Substitutions in a Nanobody Against a JAB Domain-Containing Protein

The target is a JAB domain-containing protein: MILQWGQGRLIMISTEILESISVYVSSKSDVCEAGGILVGGYRGPHIEIVSCTTPLPRDIRKRHLFDRRDPGHQSAALKAWLTSSKTETFVGEWHTHPEAYPSPSQRDLVTWHGIMNRTPATLVFLIVGWQAIWCATGHRGRLSNASTL

The starting binder is a nanobody, numbered sequentially rather than by an antibody scheme: EVQLVESGGGVVQPGGSLRLSCAASGFTGIRGKGYWYRQAAGIERELIASITSSGRANYVDSVKGRFTISRDNSENTMYLQMNSLRAEDTGLYYCTALIFFPTSPGIIEFRPYWGQGTLVTVSS

Backbone model:
């Protein structure tokens, strides 16, 4: 799937990633929130997402909270970096909300500002609901919604 | 309107084979993971096989080695090859798929679609 953000800038997301994250939420279940990191590369201003992590044993999962604590997420990003000849890295994160059409919470915004403060690179943020995925880029404390071409 | 249409059901003797097809029409989204379910009379619907958009297949134990799920993304079609059929395989076979629709800025909608089903009867 190809999305646009800003003028002529693209996000490329494999369909398999969309499939894999969409299973972690349901309207008919008291499922705890899930999440992980997005791994991919930069091609000029464009962002390619090639893999993601999923919940790991040391993560904190509650009905309205996902806190990424397991060191396996960082290890996956490092492994991608080393095996890709330093072209693949952390490019963002995803998590679920227990709602059909999600939007970021204040907690999400605070967390994302913290992440953006640690890198100058543009990041991708996904929130998964049971009927939709919310998608934006973040750069230097500012979010931009992604759209279809 | 996306529609899934199953075909290839029918009557077959034990040990026989059938190939089911699931065609998508009216398609305006991106086809994600596909599934085959079956339902025997008086029993709840059972997932039997799945296939990712990249072609990775999974099966329940009762059909492993006998059934093969596949897909042709250029034709928007999914298949179930059923070999070594048994009486307990009799039932109504449904295809379903998760479809993604990037519909507005910052939103990718998605939902499952279901076919009407095709009847498989293994009689002896």

All structures and binding outcomes here are computed, and none is measured.

How does K33P affect the binder's recognition of the target? Predicted recognition suffers, so the starting design remains the parent sequence. In the binder's CDR1 loop, K33 rests against target E19 and hydrogen-bonds to it through the backbone. Proline keeps the contact but loses the bond, probably because it has no backbone NH to donate. A new contact between binder P102 and target L3 does not make up for that.

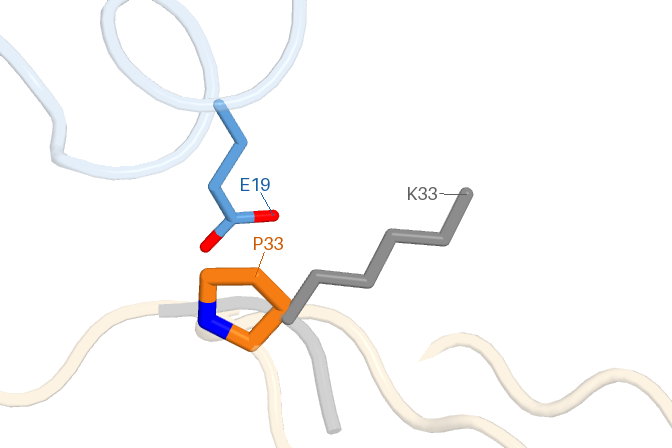
K33P beside target E19, with the old side chain in gray, the new one in orange and the target in blue. In every panel, a dashed line is a polar contact in that particular model; the text goes by what most predictions agree on, which may be fewer bonds.

What happens to binding when the binder carries R31M? Binding is predicted to improve, and this mutant becomes the parent sequence. Arginine and methionine at this CDR1 position both merely graze target T15, so the contacts do not explain the gain.

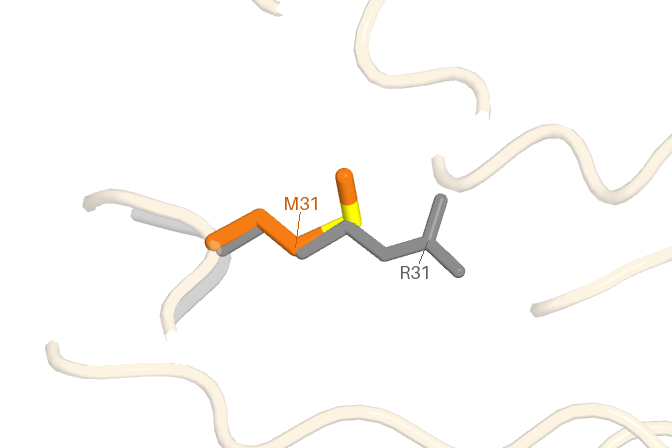
R31M, with no target residue near enough to be drawn.

Does binding rise after P105T? No, it stays about flat in the model, and proline is retained. In CDR3, binder P105 lies against target S147, whereas threonine only brushes target A146. Nearby, binder T103 gains a backbone hydrogen bond with target T148, so the loss and the gain may cancel.

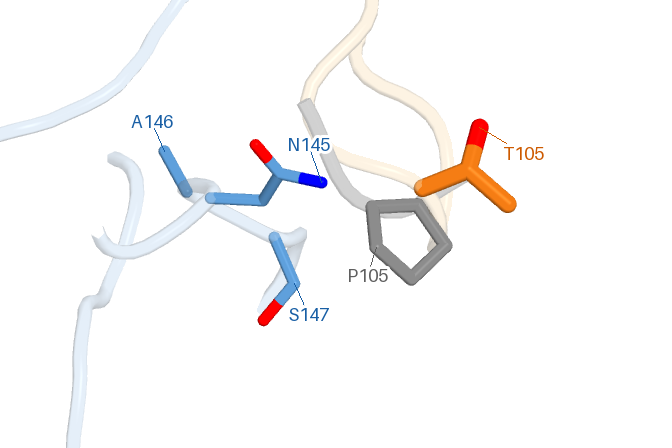
P105T with target N145, A146 and S147.

Does F100I leave affinity intact? No, predicted affinity drops sharply, and the mutant is discarded. F100 in the binder's CDR3 lies against L18, E19 and S22 on a target helix. With isoleucine, the binder cannot be placed reliably, so there are no new contacts to compare. A shorter, branched side chain may be unable to cover the surface that the ring does.

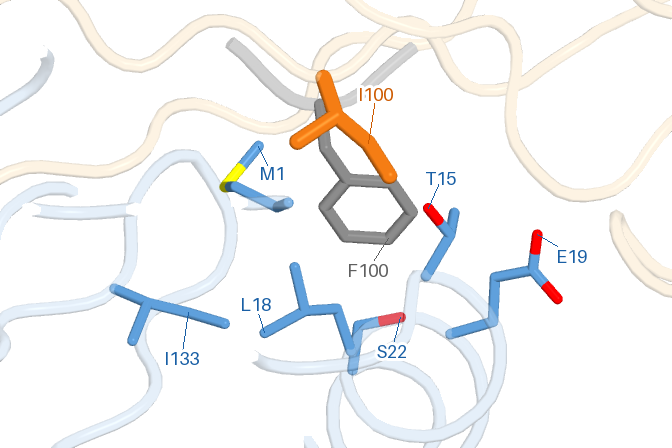
F100I with target M1, T15, L18, E19, S22 and I133.

What does F101Q, one residue along, do to recognition? Modelled recognition improves, and the substitution joins R31M in the parent sequence. Either side chain makes only glancing contact with target M1, and binder S54 even loses its hydrogen bond to target E16. A polar residue may suit a position so little engaged with the target, but the contacts offer no clear reason.

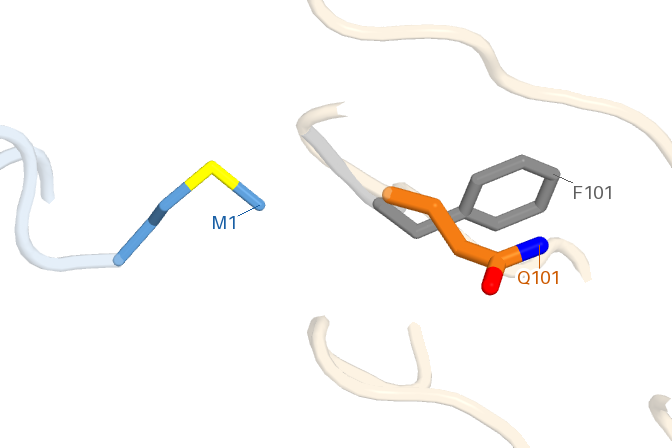
F101Q near target M1.

What becomes of binding with P105L? It is expected to stay about level, so the parent sequence stands. Binder P105 now only skims target N145, A146 and S147, and leucine similarly skims N145 and A146. The bond from binder S54 to target E16 returns without evident benefit, which suggests that it matters little.

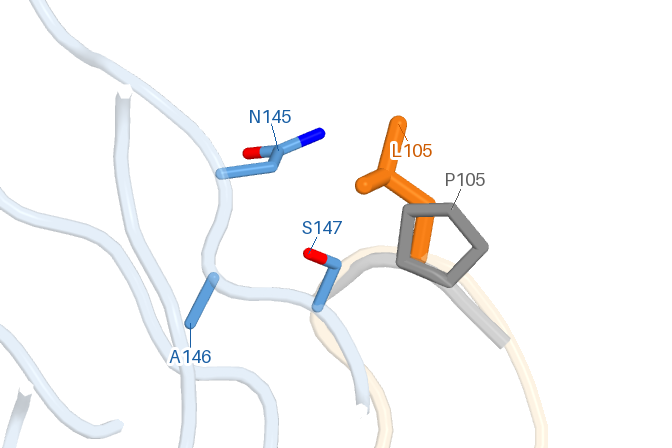
P105L alongside target N145, A146 and S147.

Can you tell whether binding rises after S53D? It falls steeply in the prediction, and serine stays. In CDR2, binder S53 sits against target T15 and hydrogen-bonds to target E19 through both backbone and side chain. Aspartate bonds to T15 instead, gives up E19 and brings a negative charge close to target E16. Other contacts shift in both directions, but repulsion on this acidic helix and the lost E19 bonds are the likely causes.

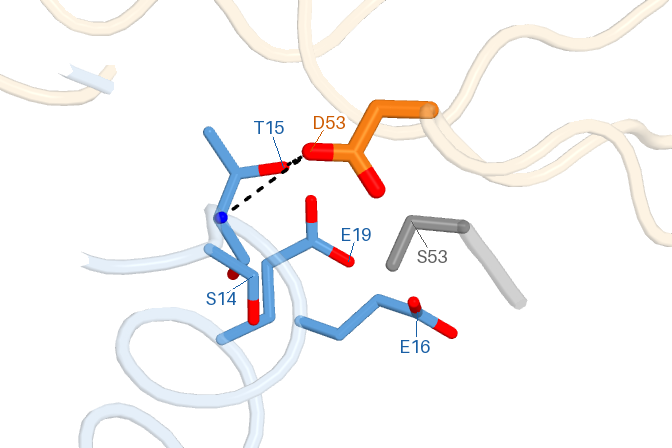
S53D among target S14, T15, E16 and E19.

Is affinity preserved with L98F? No, computed affinity drops, and leucine is kept. L98 in the binder's CDR3 just reaches target S22, while phenylalanine finds no lasting contact with the target. So small a change in contacts explains little, though the ring might disturb the loop's shape.

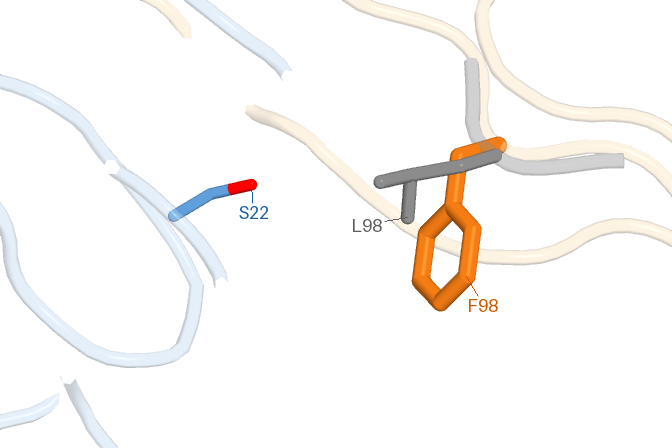
L98F near target S22.

How is recognition affected by I30V? It is predicted to improve, and the parent sequence now carries I30V/R31M/F101Q. Valine in CDR1 nestles against target M1 and T15 just as isoleucine does, while binder I107 loses its contact with target W134. The smaller hydrophobic side chain appears sufficient, although these contacts do not show why it does better.

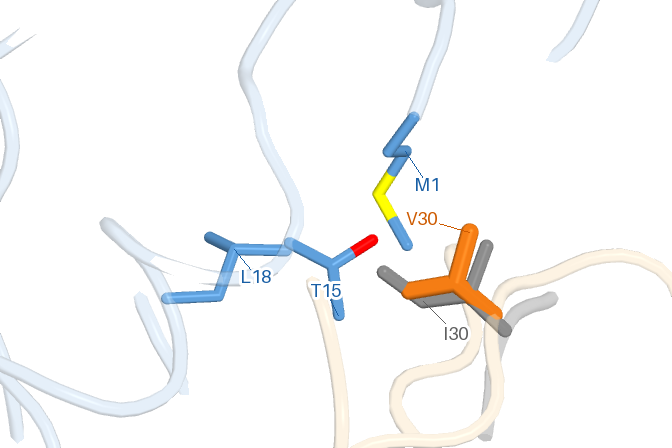
I30V with target M1, T15 and L18.

What happens when the binder carries G32R? Predicted binding deteriorates greatly, and the mutant is set aside. G32 in the binder's CDR1 lightly touches target T15 and E19, and with arginine the model settles on no trustworthy arrangement. A positive charge might seem suited to a nearby glutamate, but there may be no room for a long side chain, or the loop may need glycine's flexibility.

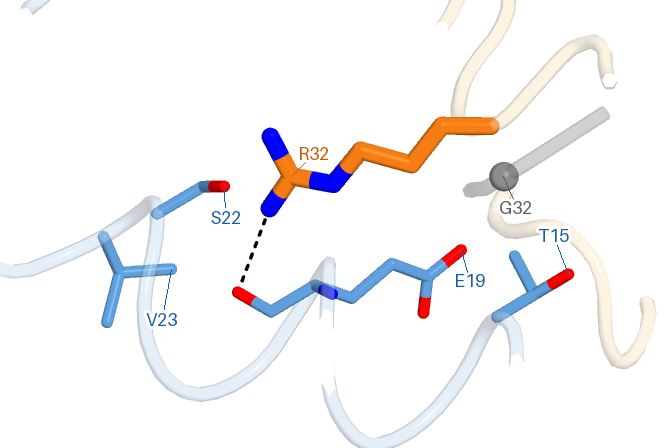
G32R with target T15, E19, S22 and V23.

Does binding go up after F100W? No, it falls a long way in the model, and phenylalanine remains. Tryptophan meets the same target residues that F100 now does: L18, E19, S22 and I133. However, binder V30 loses target M1, binder P102 loses target L3, and binder S53 loses its backbone bond to target E19. The larger ring seems to keep its own contacts at the expense of others.

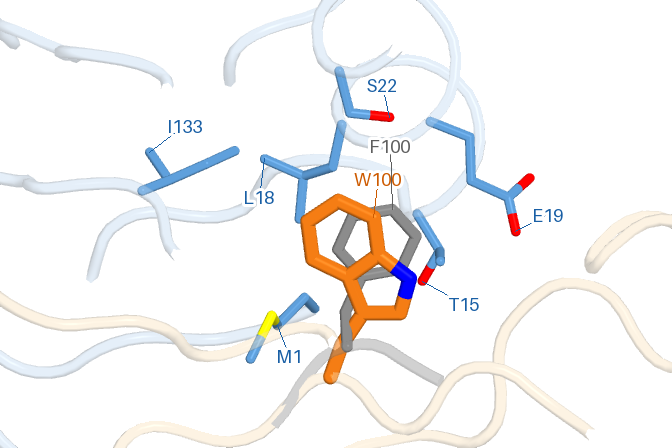
F100W amid target M1, T15, L18, E19, S22 and I133.

Does G32H leave affinity as it is? No, expected affinity drops heavily, so the parent sequence is unchanged. Where glycine hardly meets the target, histidine hydrogen-bonds to target T15 and E19 and presses against both, as well as E16. Yet binder K33 and S53 lose their backbone bonds to E19, and S53 loses its contact with T15. The new interactions apparently displace more valuable ones.

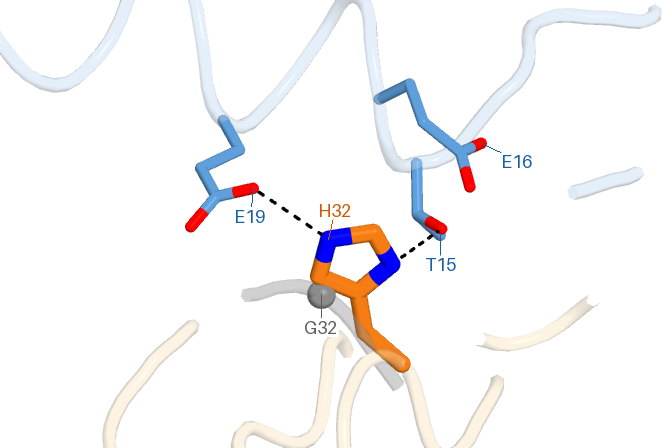
G32H beside target T15, E16 and E19.

What effect does F100M have on recognition? Predicted recognition suffers badly, and the substitution is not kept. Methionine holds on to target L18 and E19 but loses S22 and I133, and a restored contact between binder I107 and target W134 does not compensate. Taken with isoleucine and tryptophan, this suggests that the site needs phenylalanine's size and flat shape as well as its hydrophobicity.

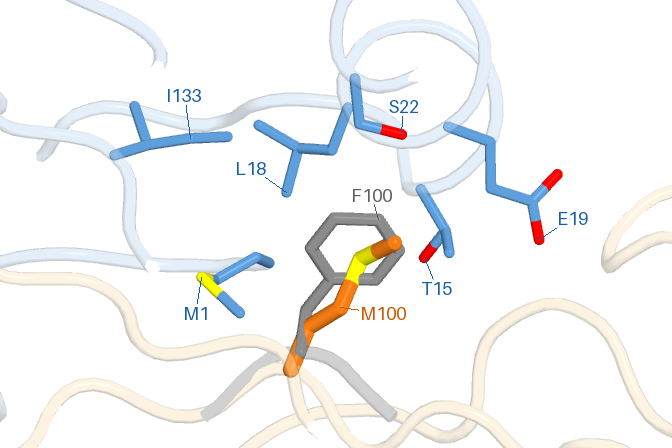
F100M with target M1, T15, L18, E19, S22 and I133.

How does binding respond to G106A? It is computed to stay roughly level, and glycine is retained. G106 in the binder's CDR3 forms backbone-to-backbone hydrogen bonds with target C135 and A146. Alanine preserves them and adds contact with target W134 and N145. The backbone probably does the work here, with a methyl group tolerated but unrewarded.

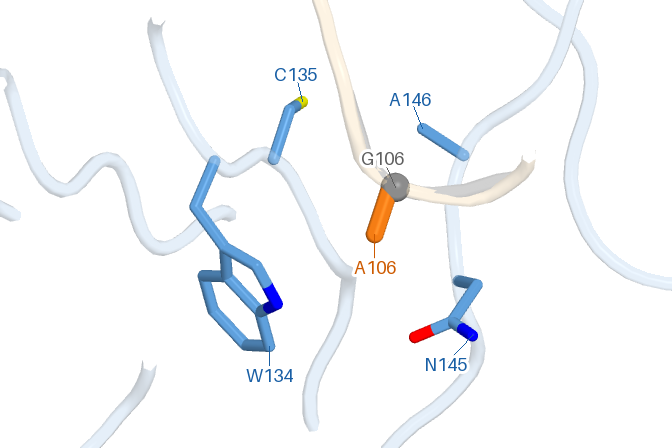
G106A with target W134, C135, N145 and A146.

Would binding rise after G32F? No, it is predicted to fall sharply, and glycine stays. The ring replaces glycine's faint contacts with firmer ones against target L18 and E19. Despite some gains elsewhere, binder K33 loses its backbone bond to E19, binder F100 loses contact with that same glutamate, and binder V30 loses target T15. As with histidine, bulk here seems to disrupt the surrounding fit.

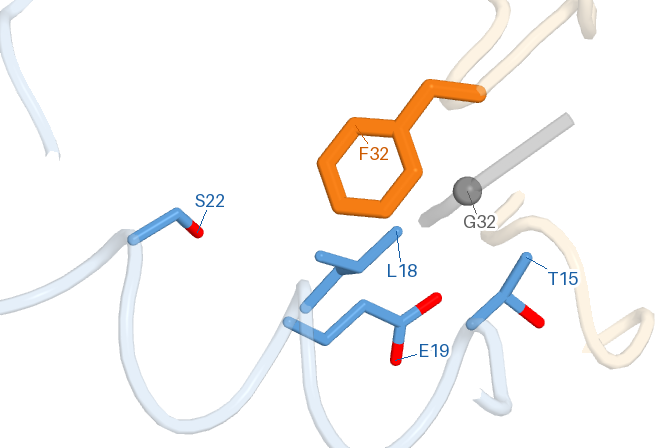
G32F beside target T15, L18, E19 and S22.

The best design overall carries I30V/R31M/F101Q. It is predicted to bind far better than the starting nanobody, and its interface is modelled with confidence.

Its sequence is: EVQLVESGGGVVQPGGSLRLSCAASGFTGVMGKGYWYRQAAGIERELIASITSSGRANYVDSVKGRFTISRDNSENTMYLQMNSLRAEDTGLYYCTALIFQPTSPGIIEFRPYWGQGTLVTVSS

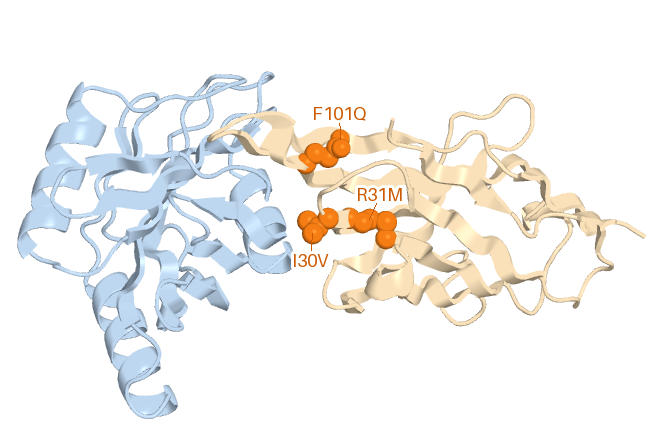
The final complex, with the target in pale blue, the binder in pale orange and the I30V/R31M/F101Q side chains as orange spheres.

What, then, does this target want from a binder? Along its acidic helix, the predictions favor backbone hydrogen bonds from binder K33 and S53 to target E19, a small neutral hydroxyl at binder position 53, glycine at 32 and phenylalanine at 100. Compact hydrophobic side chains, binder V30 and P102, cover target M1.

Farther along CDR3, binder G106 pairs its backbone with target C135 and A146, binder I108 with target I133, and binder F110 with target Q131. The hydrophobic I108 also covers target M1 and L3, the aromatic F110 lies across target S22 and G129 through I133, and binder I107 and E109 engage target Y101. Of these binder positions only 106 is varied, so the others' importance is inferred from structure alone.

The predictions favor making changes at the margins of this arrangement, with valine at binder position 30, methionine at 31 and glutamine at 101, and they allow some latitude at 105 and 106. They disfavor bulk at 32, proline at 33, negative charge at 53, phenylalanine at 98 and exchanging F100 for the other hydrophobic residues tried, even when a substitution brings new contacts.